A loop tryptophan marks one edge of the binding site on the bacterial MbtH protein, a surface that continues across strands to helices rich in charged residues. An antibody Fv directed at this site was edited one position at a time. All structures and effects on binding came from computation, and none was measured.

Target sequence: MSTSSSSSEAMYEVVVNQEGQYSIWPVIKALPQGWTKAGKQGSKEFCLEFVSEVWTDMRPLSLRARMESMQSS

Starting Fv: VH: QVQLVQSGAEVKKPGASVKVSCKASGYSFKSHLIHWVRQAPGQGLEWMGYIVPVNGNTKYHQNFKDRVTMTRDTSISTAYMELSRLRSDDTAVYYCARGTLDFDSALIFDYWGQGTTVTVSS VL: DIVMSQSPSSLSASVGDRVTITCKSSQSIYDSGFNQNLLAWYQQKPGKSPKLLIYWASTRESGVPDRFSGSGSGTDFTLTISSLQPEDFATYYCQQSYDGWTFGQGTKLEIK

Folding the sequences together gives this model.
């Protein structure tokens, strides 16, 4: 209902990289190198809601793995 | 024009709680994050956490996680930060700041509220 | 937390001077996922809230005069003001966003 209908070219999609980081990307732009589609698109607020549900720890995955390794020692 | 307007100054005693409001205008409140950052007198800036207005999800810095609660009311485009069990070293100016998740400007604070002075003294 | 150390803590300068402020992080803040150094610079005038100047180490925010420039990578970063103006006297903070958000302690720039 409150999607991009009033702003017909302002559609966004959720993108993800190999570090498990997410971003909201305009659908009309080519994907940045190293990023793939996460399978959600719509208004900015729709995409943000999805991102907030899946990207709960914003630290890069490689950093998290290193920090967990240090804790187990 | 994006604007974040905060509630007025507060004077509190140790052990009390304070709740600061941050009313957003000039943009779709649900389309961005709201961060909270504080600044003790003569000191630098300290990140406290964020809230996601669209669903109320929060993330708190570990130093505040036991005492801070961030909420919002989307019907009036307002975010809140409540800090409990106040102590004198919580005396600071508390700011709300808008965050973005656009690829080009992710993880920065592009608009800030005017600040709310909270003084904790016996 | 990643510690951000600024240098100097304060300095005095005259209008027209070239000013350099440095910021050093306790570990690299280069993010390979974003292919960017997650470093921002903020300006704060007395009694006012901070204002974003630079993000990704070297990208100027819209409306920021081109006399402000940022550089550096990894752990070592620099904010340069090429010709100091009267309105530039303020405190400057760097901020990392690689592991949470932490700020440098600030650099106060005063009129000589």
């Amino acid at each position: 209902m409150s999607t991009s209908s009033s702003s017909s070219e302002a559609m966004y999609e959720v993108v993800v990289n190999q570090e498990g980081q997410y971003s909201i990307w305009p659908v009309i732009k080519a994907l940045p190198q190293g990023w793939t589609k996460a399978g959600k698109q719509g208004s900015k607020e729709f995409c943000l809601e999805f991102v907030s549900e899946v990207w709960t720890d914003m630290r890069p995955l490689s950093l998290r793995a290193r920090m967990e390794s240090m804790q187990s020692s | 024009q994006v604007q974040l307007v905060q509630s007025g100054a507060e004077v509190k005693k140790p052990g009390a709680s304070v709740k600061v409001s941050c009313k957003a205008s000039g943009y779709s409140f649900k389309s961005h994050l709201i961060h909270w950052v504080r600044q003790a007198p003569g000191q630098g800036l300290e990140w406290m956490g964020y809230i996601v207005p669209v669903n109320g999800n929060t993330k708190y810095h570990q130093n505040f996680k036991d005492r801070v609660t961030m909420t919002r009311d989307t019907s009036i485009s307002t975010a809140y930060m409540e800090l409990s069990r106040l102590r004198s070293d919580d005396t600071a100016v508390y700011y709300c700041a808008r965050g973005t998740l656009d690829f080009d400007s992710a993880l920065i604070f592009d608009y800030w509220g005017q600040g709310t002075t909270v003084t904790v003294s016996s | 937390d990643i510690v951000m150390s600024q240098s100097p803590s304060s300095l005095s300068a005259s209008v027209g001077d070239r000013v350099t402020i440095t910021c050093k992080s306790s570990q690299s803040i280069y993010d390979s996922g974003f292919n960017q150094n997650l470093l921002a610079w903020y300006q704060q005038k007395p009694g006012k809230s901070p204002k974003l100047l630079i993000y990704w180490a070297s990208t100027r925010e819209s409306g920021v005069p081109d006399r402000f420039s940022g550089s550096g990578s990894g752990t070592d970063f620099t904010l340069t003001i090429s010709s100091l103006q009267p309105e530039d006297f303020a405190t400057y903070y760097c901020q990392q966003s690689y592991d949470g958000w932490t700020f440098g302690q600030g650099t106060k720039l005063e009129i000589k």

Binder residues are labelled HC (heavy chain) or LC (light chain), with sequential numbering along each chain. Each step was compared with the parent sequence, the best design up to that point.

## Step 1: HC Lys30Phe

HC Lys30, in CDR-H1, rested against target Glu45. After HC Lys30Phe, predicted affinity was far lower, and the edit was dropped. The variant could not be placed on the target with confidence. An aromatic ring probably made a poor substitute for a flexible, positively charged side chain beside a carboxylate.

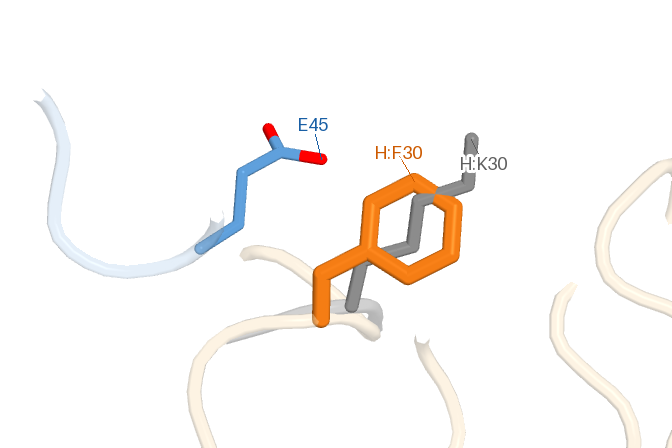
HC Lys30Phe is overlaid on the parent's pose near target Glu45, with the old side chain gray, the new one orange and the target blue. Each close-up shows one of several predicted models, with close polar atoms joined by dashes; the text counts only contacts that most of the models share.

## Step 2: HC Leu107Val

HC Leu107, in CDR-H3, grazed target Trp55 and Met58. With HC Leu107Val, modelled binding weakened, so leucine stayed. Valine made no consistent contact with the target, probably because it was too short to reach this hydrophobic patch.

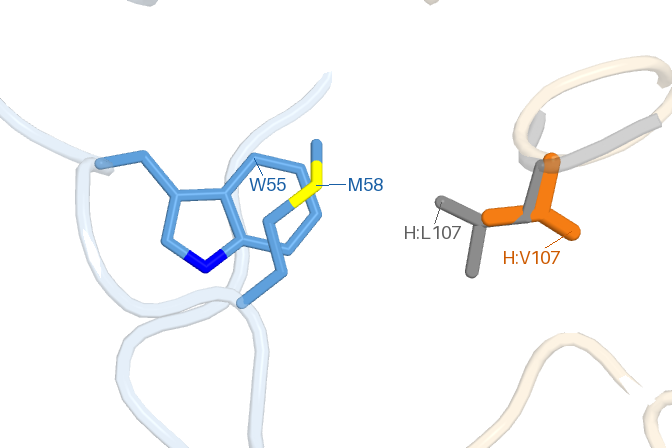
HC Leu107Val is shown with target Trp55 and Met58.

## Step 3: HC Asp102Glu

HC Asp102, in CDR-H3, formed a salt bridge with target Lys44. The binder with HC Asp102Glu was predicted to bind more avidly than the parent sequence and replaced it. Glutamate kept the bridge and also packed against the lysine, while HC Asn57 gained a hydrogen bond to target Ser52. The extra methylene likely added contact surface and let the charges pair more comfortably.

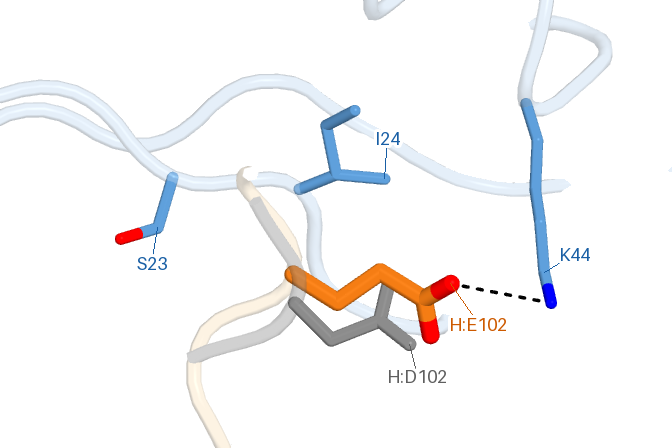
HC Asp102Glu is shown with target Ser23, Ile24 and Lys44.

## Step 4: LC Trp101Arg

LC Trp101, in CDR-L3, made only light contact with target Met58. The LC Trp101Arg form performed far worse than the parent sequence in the predictions and was discarded. Arginine brushed the same methionine, so contacts did not explain the loss. The charge may have disturbed packing between the antibody chains.

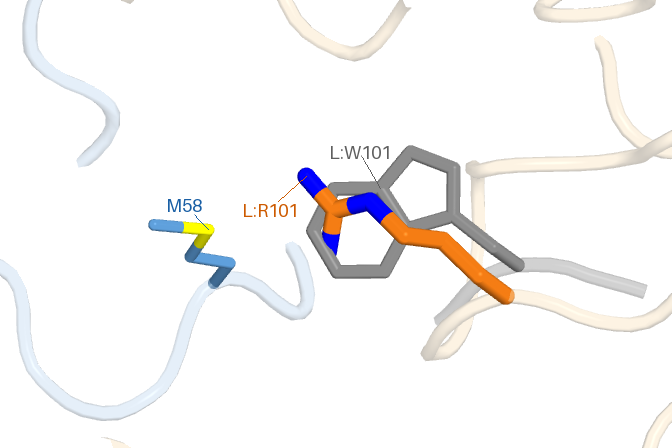
LC Trp101Arg appears beside target Met58.

## Step 5: HC Tyr50Leu

HC Tyr50, in CDR-H2, lay against target Met58. HC Tyr50Leu was expected to leave affinity about the same and was not adopted. Leucine lost the contact, but HC Lys59 and LC Trp101 now packed against that methionine, and HC Lys59 hydrogen-bonded to the backbone of target Trp55. These neighbours may have compensated.

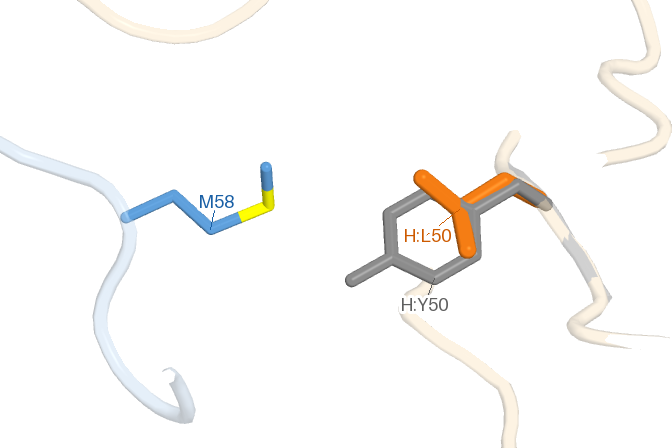
HC Tyr50Leu is shown with target Met58.

## Step 6: HC Phe103Trp

HC Phe103, in CDR-H3, nestled among target Ser23, Trp25, Pro32 and Trp35 and shared a backbone hydrogen bond with target Ile24. When HC Phe103Trp was introduced, the modelled complex was weaker, so phenylalanine was retained. Tryptophan kept these contacts except the one with target Ser23, and LC Gln27 gained a hydrogen bond to target Arg66. The larger ring probably fitted the pocket less well.

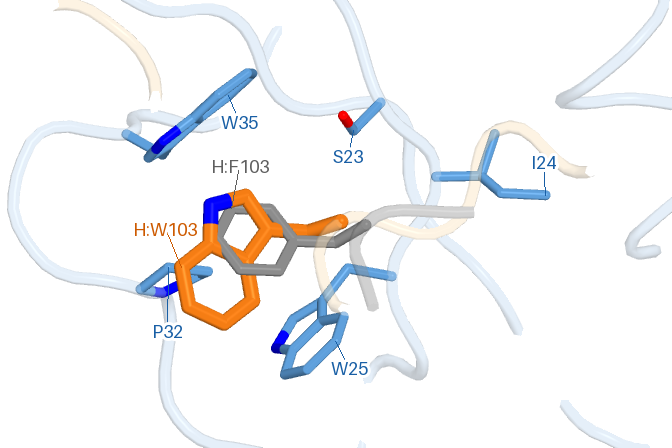
HC Phe103Trp appears among target Ser23, Ile24, Trp25, Pro32 and Trp35.

## Step 7: LC Gly33Thr

The backbone of LC Gly33, in CDR-L1, hydrogen-bonded to target Trp35. After LC Gly33Thr, computed affinity was much lower, and glycine stayed. No reliable binding arrangement emerged. A branched side chain may have crowded the target or disfavored a loop conformation that glycine readily adopts.

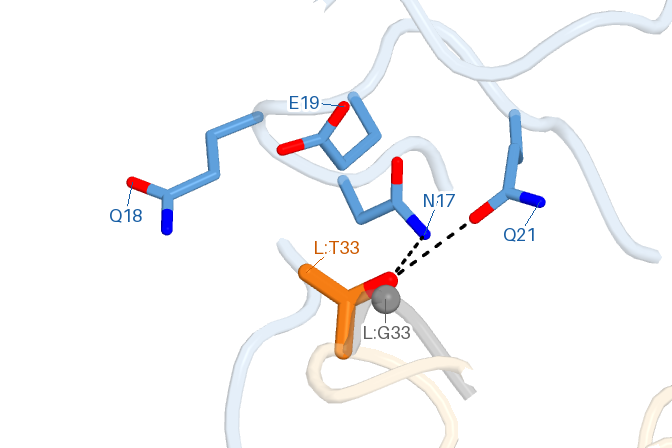
LC Gly33Thr is shown with target Asn17, Gln18, Glu19 and Gln21.

## Step 8: HC Lys30Asn

HC Lys30Asn put a neutral amide in place of the lysine touching target Glu45. With this edit, predicted binding weakened, and the parent sequence stood. Asparagine still touched the glutamate. Since both it and phenylalanine fared worse than lysine, positive charge likely helped near this acidic helix.

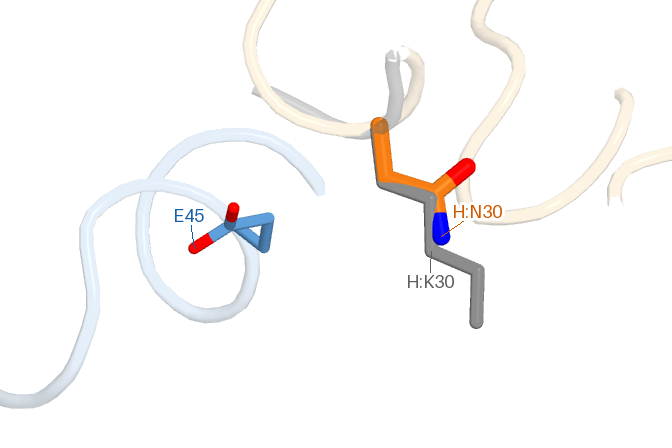
HC Lys30Asn appears beside target Glu45.

## Step 9: HC Glu102Trp

HC Glu102 met target Lys44 through packing and a salt bridge. The binder with HC Glu102Trp was expected to bind far less avidly than the parent sequence and was rejected. Tryptophan touched the lysine but could not pair with its charge. HC Leu101 also lost its backbone hydrogen bond to target Ile24 and its contact with target Val51, while HC Phe103 lost target Ser23. The added bulk apparently unsettled CDR-H3.

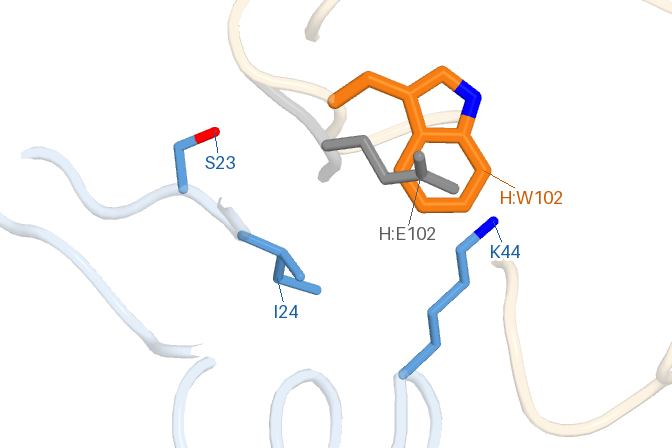
HC Glu102Trp is shown with target Ser23, Ile24 and Lys44.

## Step 10: LC Gly33Val

LC Gly33Val added a nonpolar side chain where the binder's backbone bonded to target Trp35. Against the target, this form was predicted to perform far worse than the parent sequence, and it was dropped. Its placement was uncertain. Valine and threonine share a branched shape, which suggested that shape mattered more here than polarity.

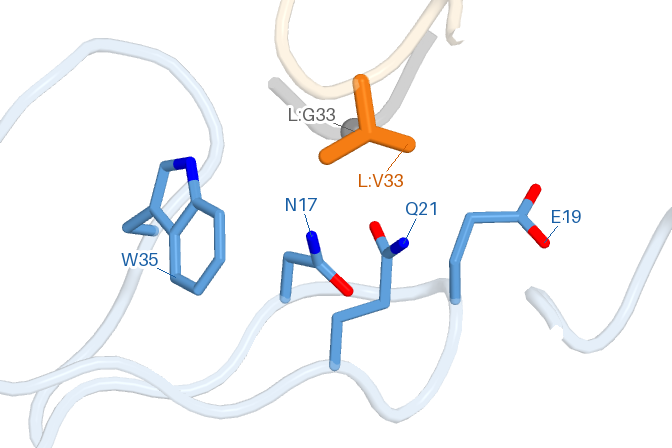
LC Gly33Val appears with target Asn17, Glu19, Gln21 and Trp35.

## Step 11: HC Asn55Thr

HC Asn55, in CDR-H2, touched target Glu49 and hydrogen-bonded to target Ser52. HC Asn55Thr was expected to raise affinity and was carried forward. Threonine kept both interactions and also packed against the serine. HC Asn57 gained a hydrogen bond to that serine's backbone, HC Val54 reached target Leu48, and HC Leu101 reached target Trp55. The compact, hydroxyl-bearing side chain probably let the loop settle closer to the helix.

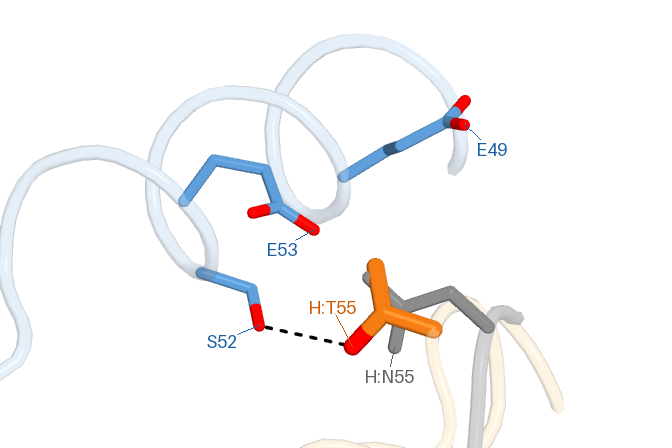
HC Asn55Thr is shown with target Glu49, Ser52 and Glu53.

## Step 12: HC Leu33Trp

HC Leu33, in CDR-H1, sat against target Leu48. When HC Leu33Trp was introduced, the predicted complex was weaker, and leucine was kept. Tryptophan spanned target Leu48 and Met58, LC Trp101 gained packing on that methionine, and the backbones of HC Leu101 and HC Phe103 bonded to target Ser23. However, HC Leu101 lost target Met58, and HC Asp104 lost a salt bridge with target Lys29. The large ring may have displaced CDR-H3.

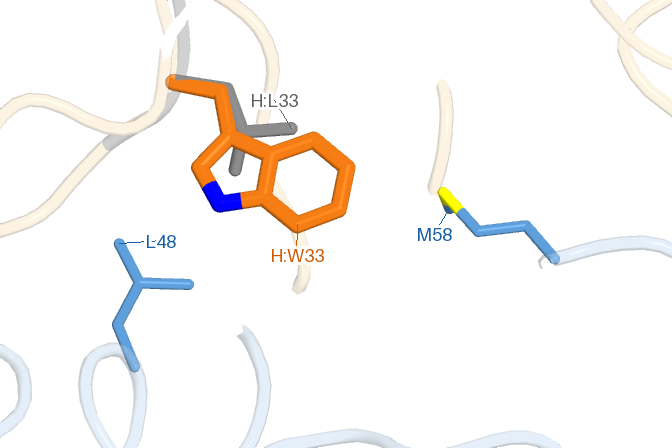
HC Leu33Trp appears with target Leu48 and Met58.

## Step 13: HC Ser31Ile

HC Ser31, in CDR-H1, touched target Lys44. After HC Ser31Ile, modelled affinity was lower, and the edit was set aside. Isoleucine reached target Glu45 as well, CDR-H3 gained backbone hydrogen bonds to target Ser23, and LC Phe34 met target Trp55. Yet HC Leu33 and HC Val52 lost target Leu48, and HC Thr55 lost its hydrogen bond to target Ser52. The added bulk likely levered the binder away from the helix.

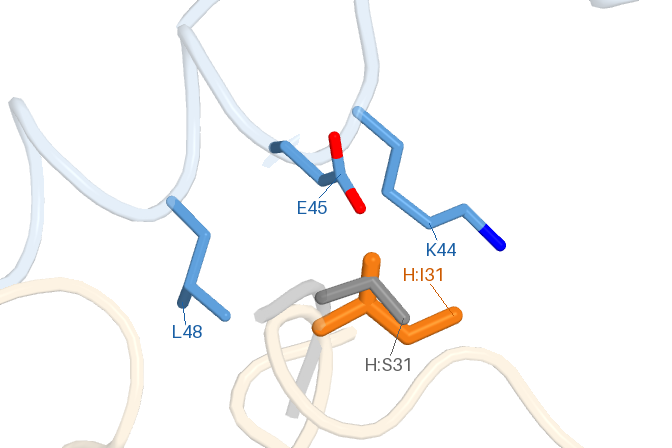
HC Ser31Ile is shown with target Lys44, Glu45 and Leu48.

## Step 14: HC Leu33Met

HC Leu33Met replaced the leucine contacting target Leu48 with an unbranched hydrophobic residue. With this edit, predicted binding held roughly steady, and the parent sequence was unchanged. Methionine only skimmed target Leu48 and Met58. Being flexible and close to leucine in size, it was probably easier to accommodate than tryptophan.

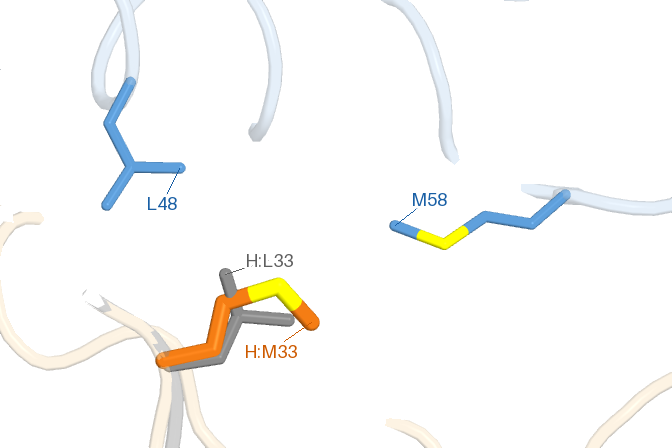
HC Leu33Met appears beside target Leu48 and Met58.

## Step 15: HC Tyr50Ala

HC Tyr50Ala removed the ring lying against target Met58. The resulting binder was predicted to bind much less avidly than the parent sequence, so tyrosine stayed. Alanine had no stable target contact, and HC Leu101 also lost the methionine. Because leucine had been tolerated without direct contact, bulk here probably supported the surrounding interface.

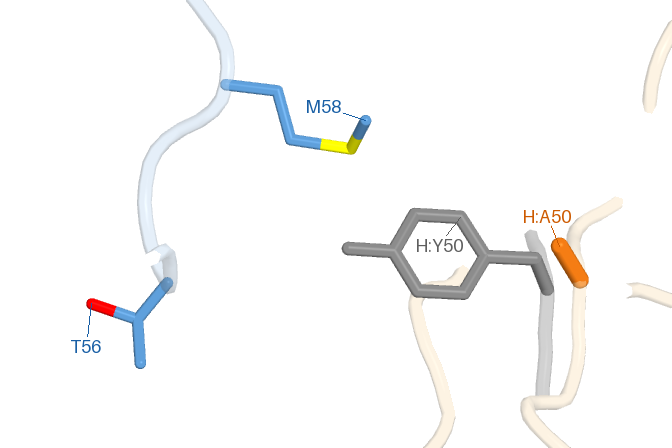
HC Tyr50Ala is shown with target Thr56 and Met58.

## Step 16: LC Asp31Ser

LC Asp31, in CDR-L1, hydrogen-bonded to target Gln21. The LC Asp31Ser form was computed to perform worse than the parent sequence and was not kept. Serine preserved the bond. CDR-H3 gained backbone hydrogen bonds to target Ser23, and packing on target Met58 passed from HC Leu101 to LC Trp101. These shifts gave no clear explanation, although aspartate's charge may have mattered.

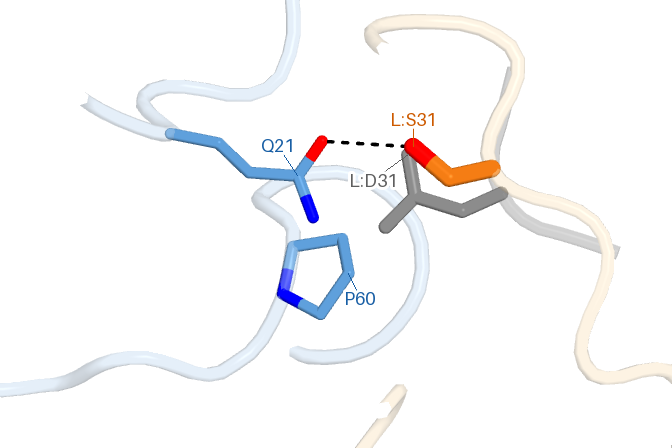
LC Asp31Ser appears with target Gln21 and Pro60.

## Step 17: HC Gly99Met

HC Gly99, at the start of CDR-H3, had no persistent contact with the target. HC Gly99Met was expected to raise affinity and entered the parent sequence. Methionine did not engage the target either. HC Glu102 gained packing against target Ile24, as did LC Trp101 against target Met58, while HC Leu101 lost target Val51 and Met58. The benefit was presumably indirect, perhaps from bracing the loop's base.

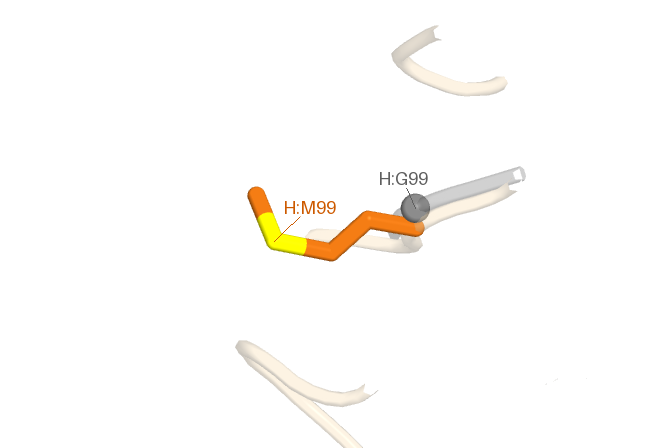
HC Gly99Met is shown with no target residue near enough to draw.

## Step 18: LC Tyr98Gln

LC Tyr98, in CDR-L3, lay against target Pro60 and Leu63. When LC Tyr98Gln was introduced, the modelled complex was about as tight as before, and tyrosine was retained. Glutamine kept only the proline contact, suggesting that the ring's contact with the leucine contributed little.

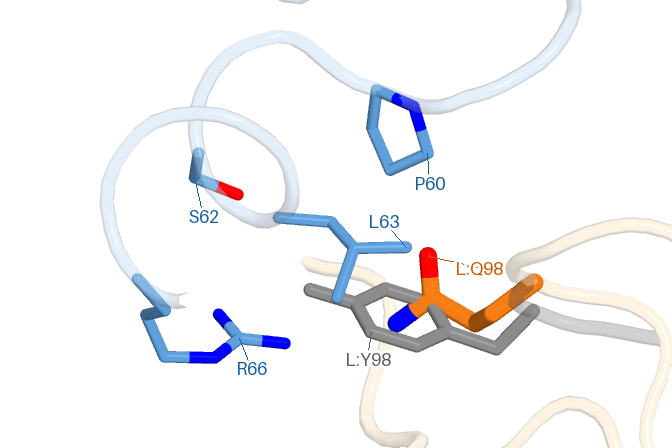
LC Tyr98Gln is shown with target Pro60, Ser62, Leu63 and Arg66.

## The final design

The best design in the series carried HC Asp102Glu + HC Asn55Thr + HC Gly99Met. It was predicted to bind far better than the starting Fv, and its interface was modelled with confidence.

Final Fv: VH: QVQLVQSGAEVKKPGASVKVSCKASGYSFKSHLIHWVRQAPGQGLEWMGYIVPVTGNTKYHQNFKDRVTMTRDTSISTAYMELSRLRSDDTAVYYCARMTLEFDSALIFDYWGQGTTVTVSS VL: DIVMSQSPSSLSASVGDRVTITCKSSQSIYDSGFNQNLLAWYQQKPGKSPKLLIYWASTRESGVPDRFSGSGSGTDFTLTISSLQPEDFATYYCQQSYDGWTFGQGTKLEIK

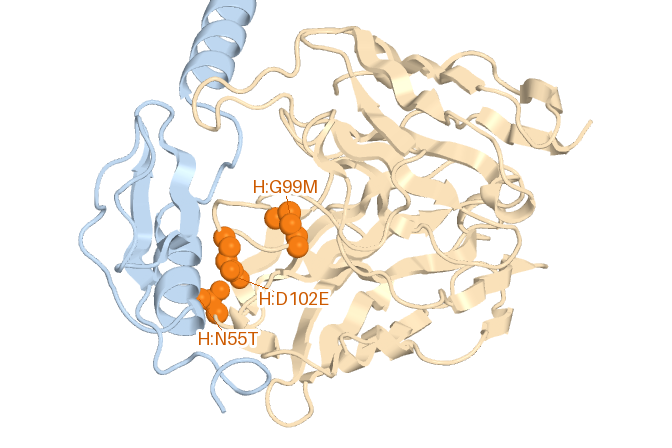
The whole final complex is shown with the target pale blue, the binder pale orange and the side chains that differ from the start as orange spheres.

## What the target favored

The predictions favored a CDR-H3 whose backbone paired with target Ile24 through HC Leu101 and HC Phe103. Phenylalanine suited the pocket at target Trp25, Pro32 and Trp35, and glutamate at HC 102 was the best partner tried for target Lys44. Methionine at HC 99 and leucine at HC 107 were preferred despite little or no direct contact.

Along the helix, the models favored lysine at HC 30 near target Glu45, a medium-sized hydrophobic residue at HC 33 near target Leu48, and threonine at HC 55 against target Ser52. Around target Met58, they favored tyrosine or leucine at HC 50 and tryptophan at LC 101. CDR-L1 did best with aspartate at LC 31 and glycine at LC 33, whereas LC 98 in CDR-L3 tolerated glutamine.

The predictions argued against branched residues at LC 33, large increases in bulk at HC 31, 33, 102 or 103, loss of charge at HC 30 or LC 31, alanine at HC 50 and arginine at LC 101. At the contact surface, they favored modest edits that preserved an existing polar interaction and added packing around it.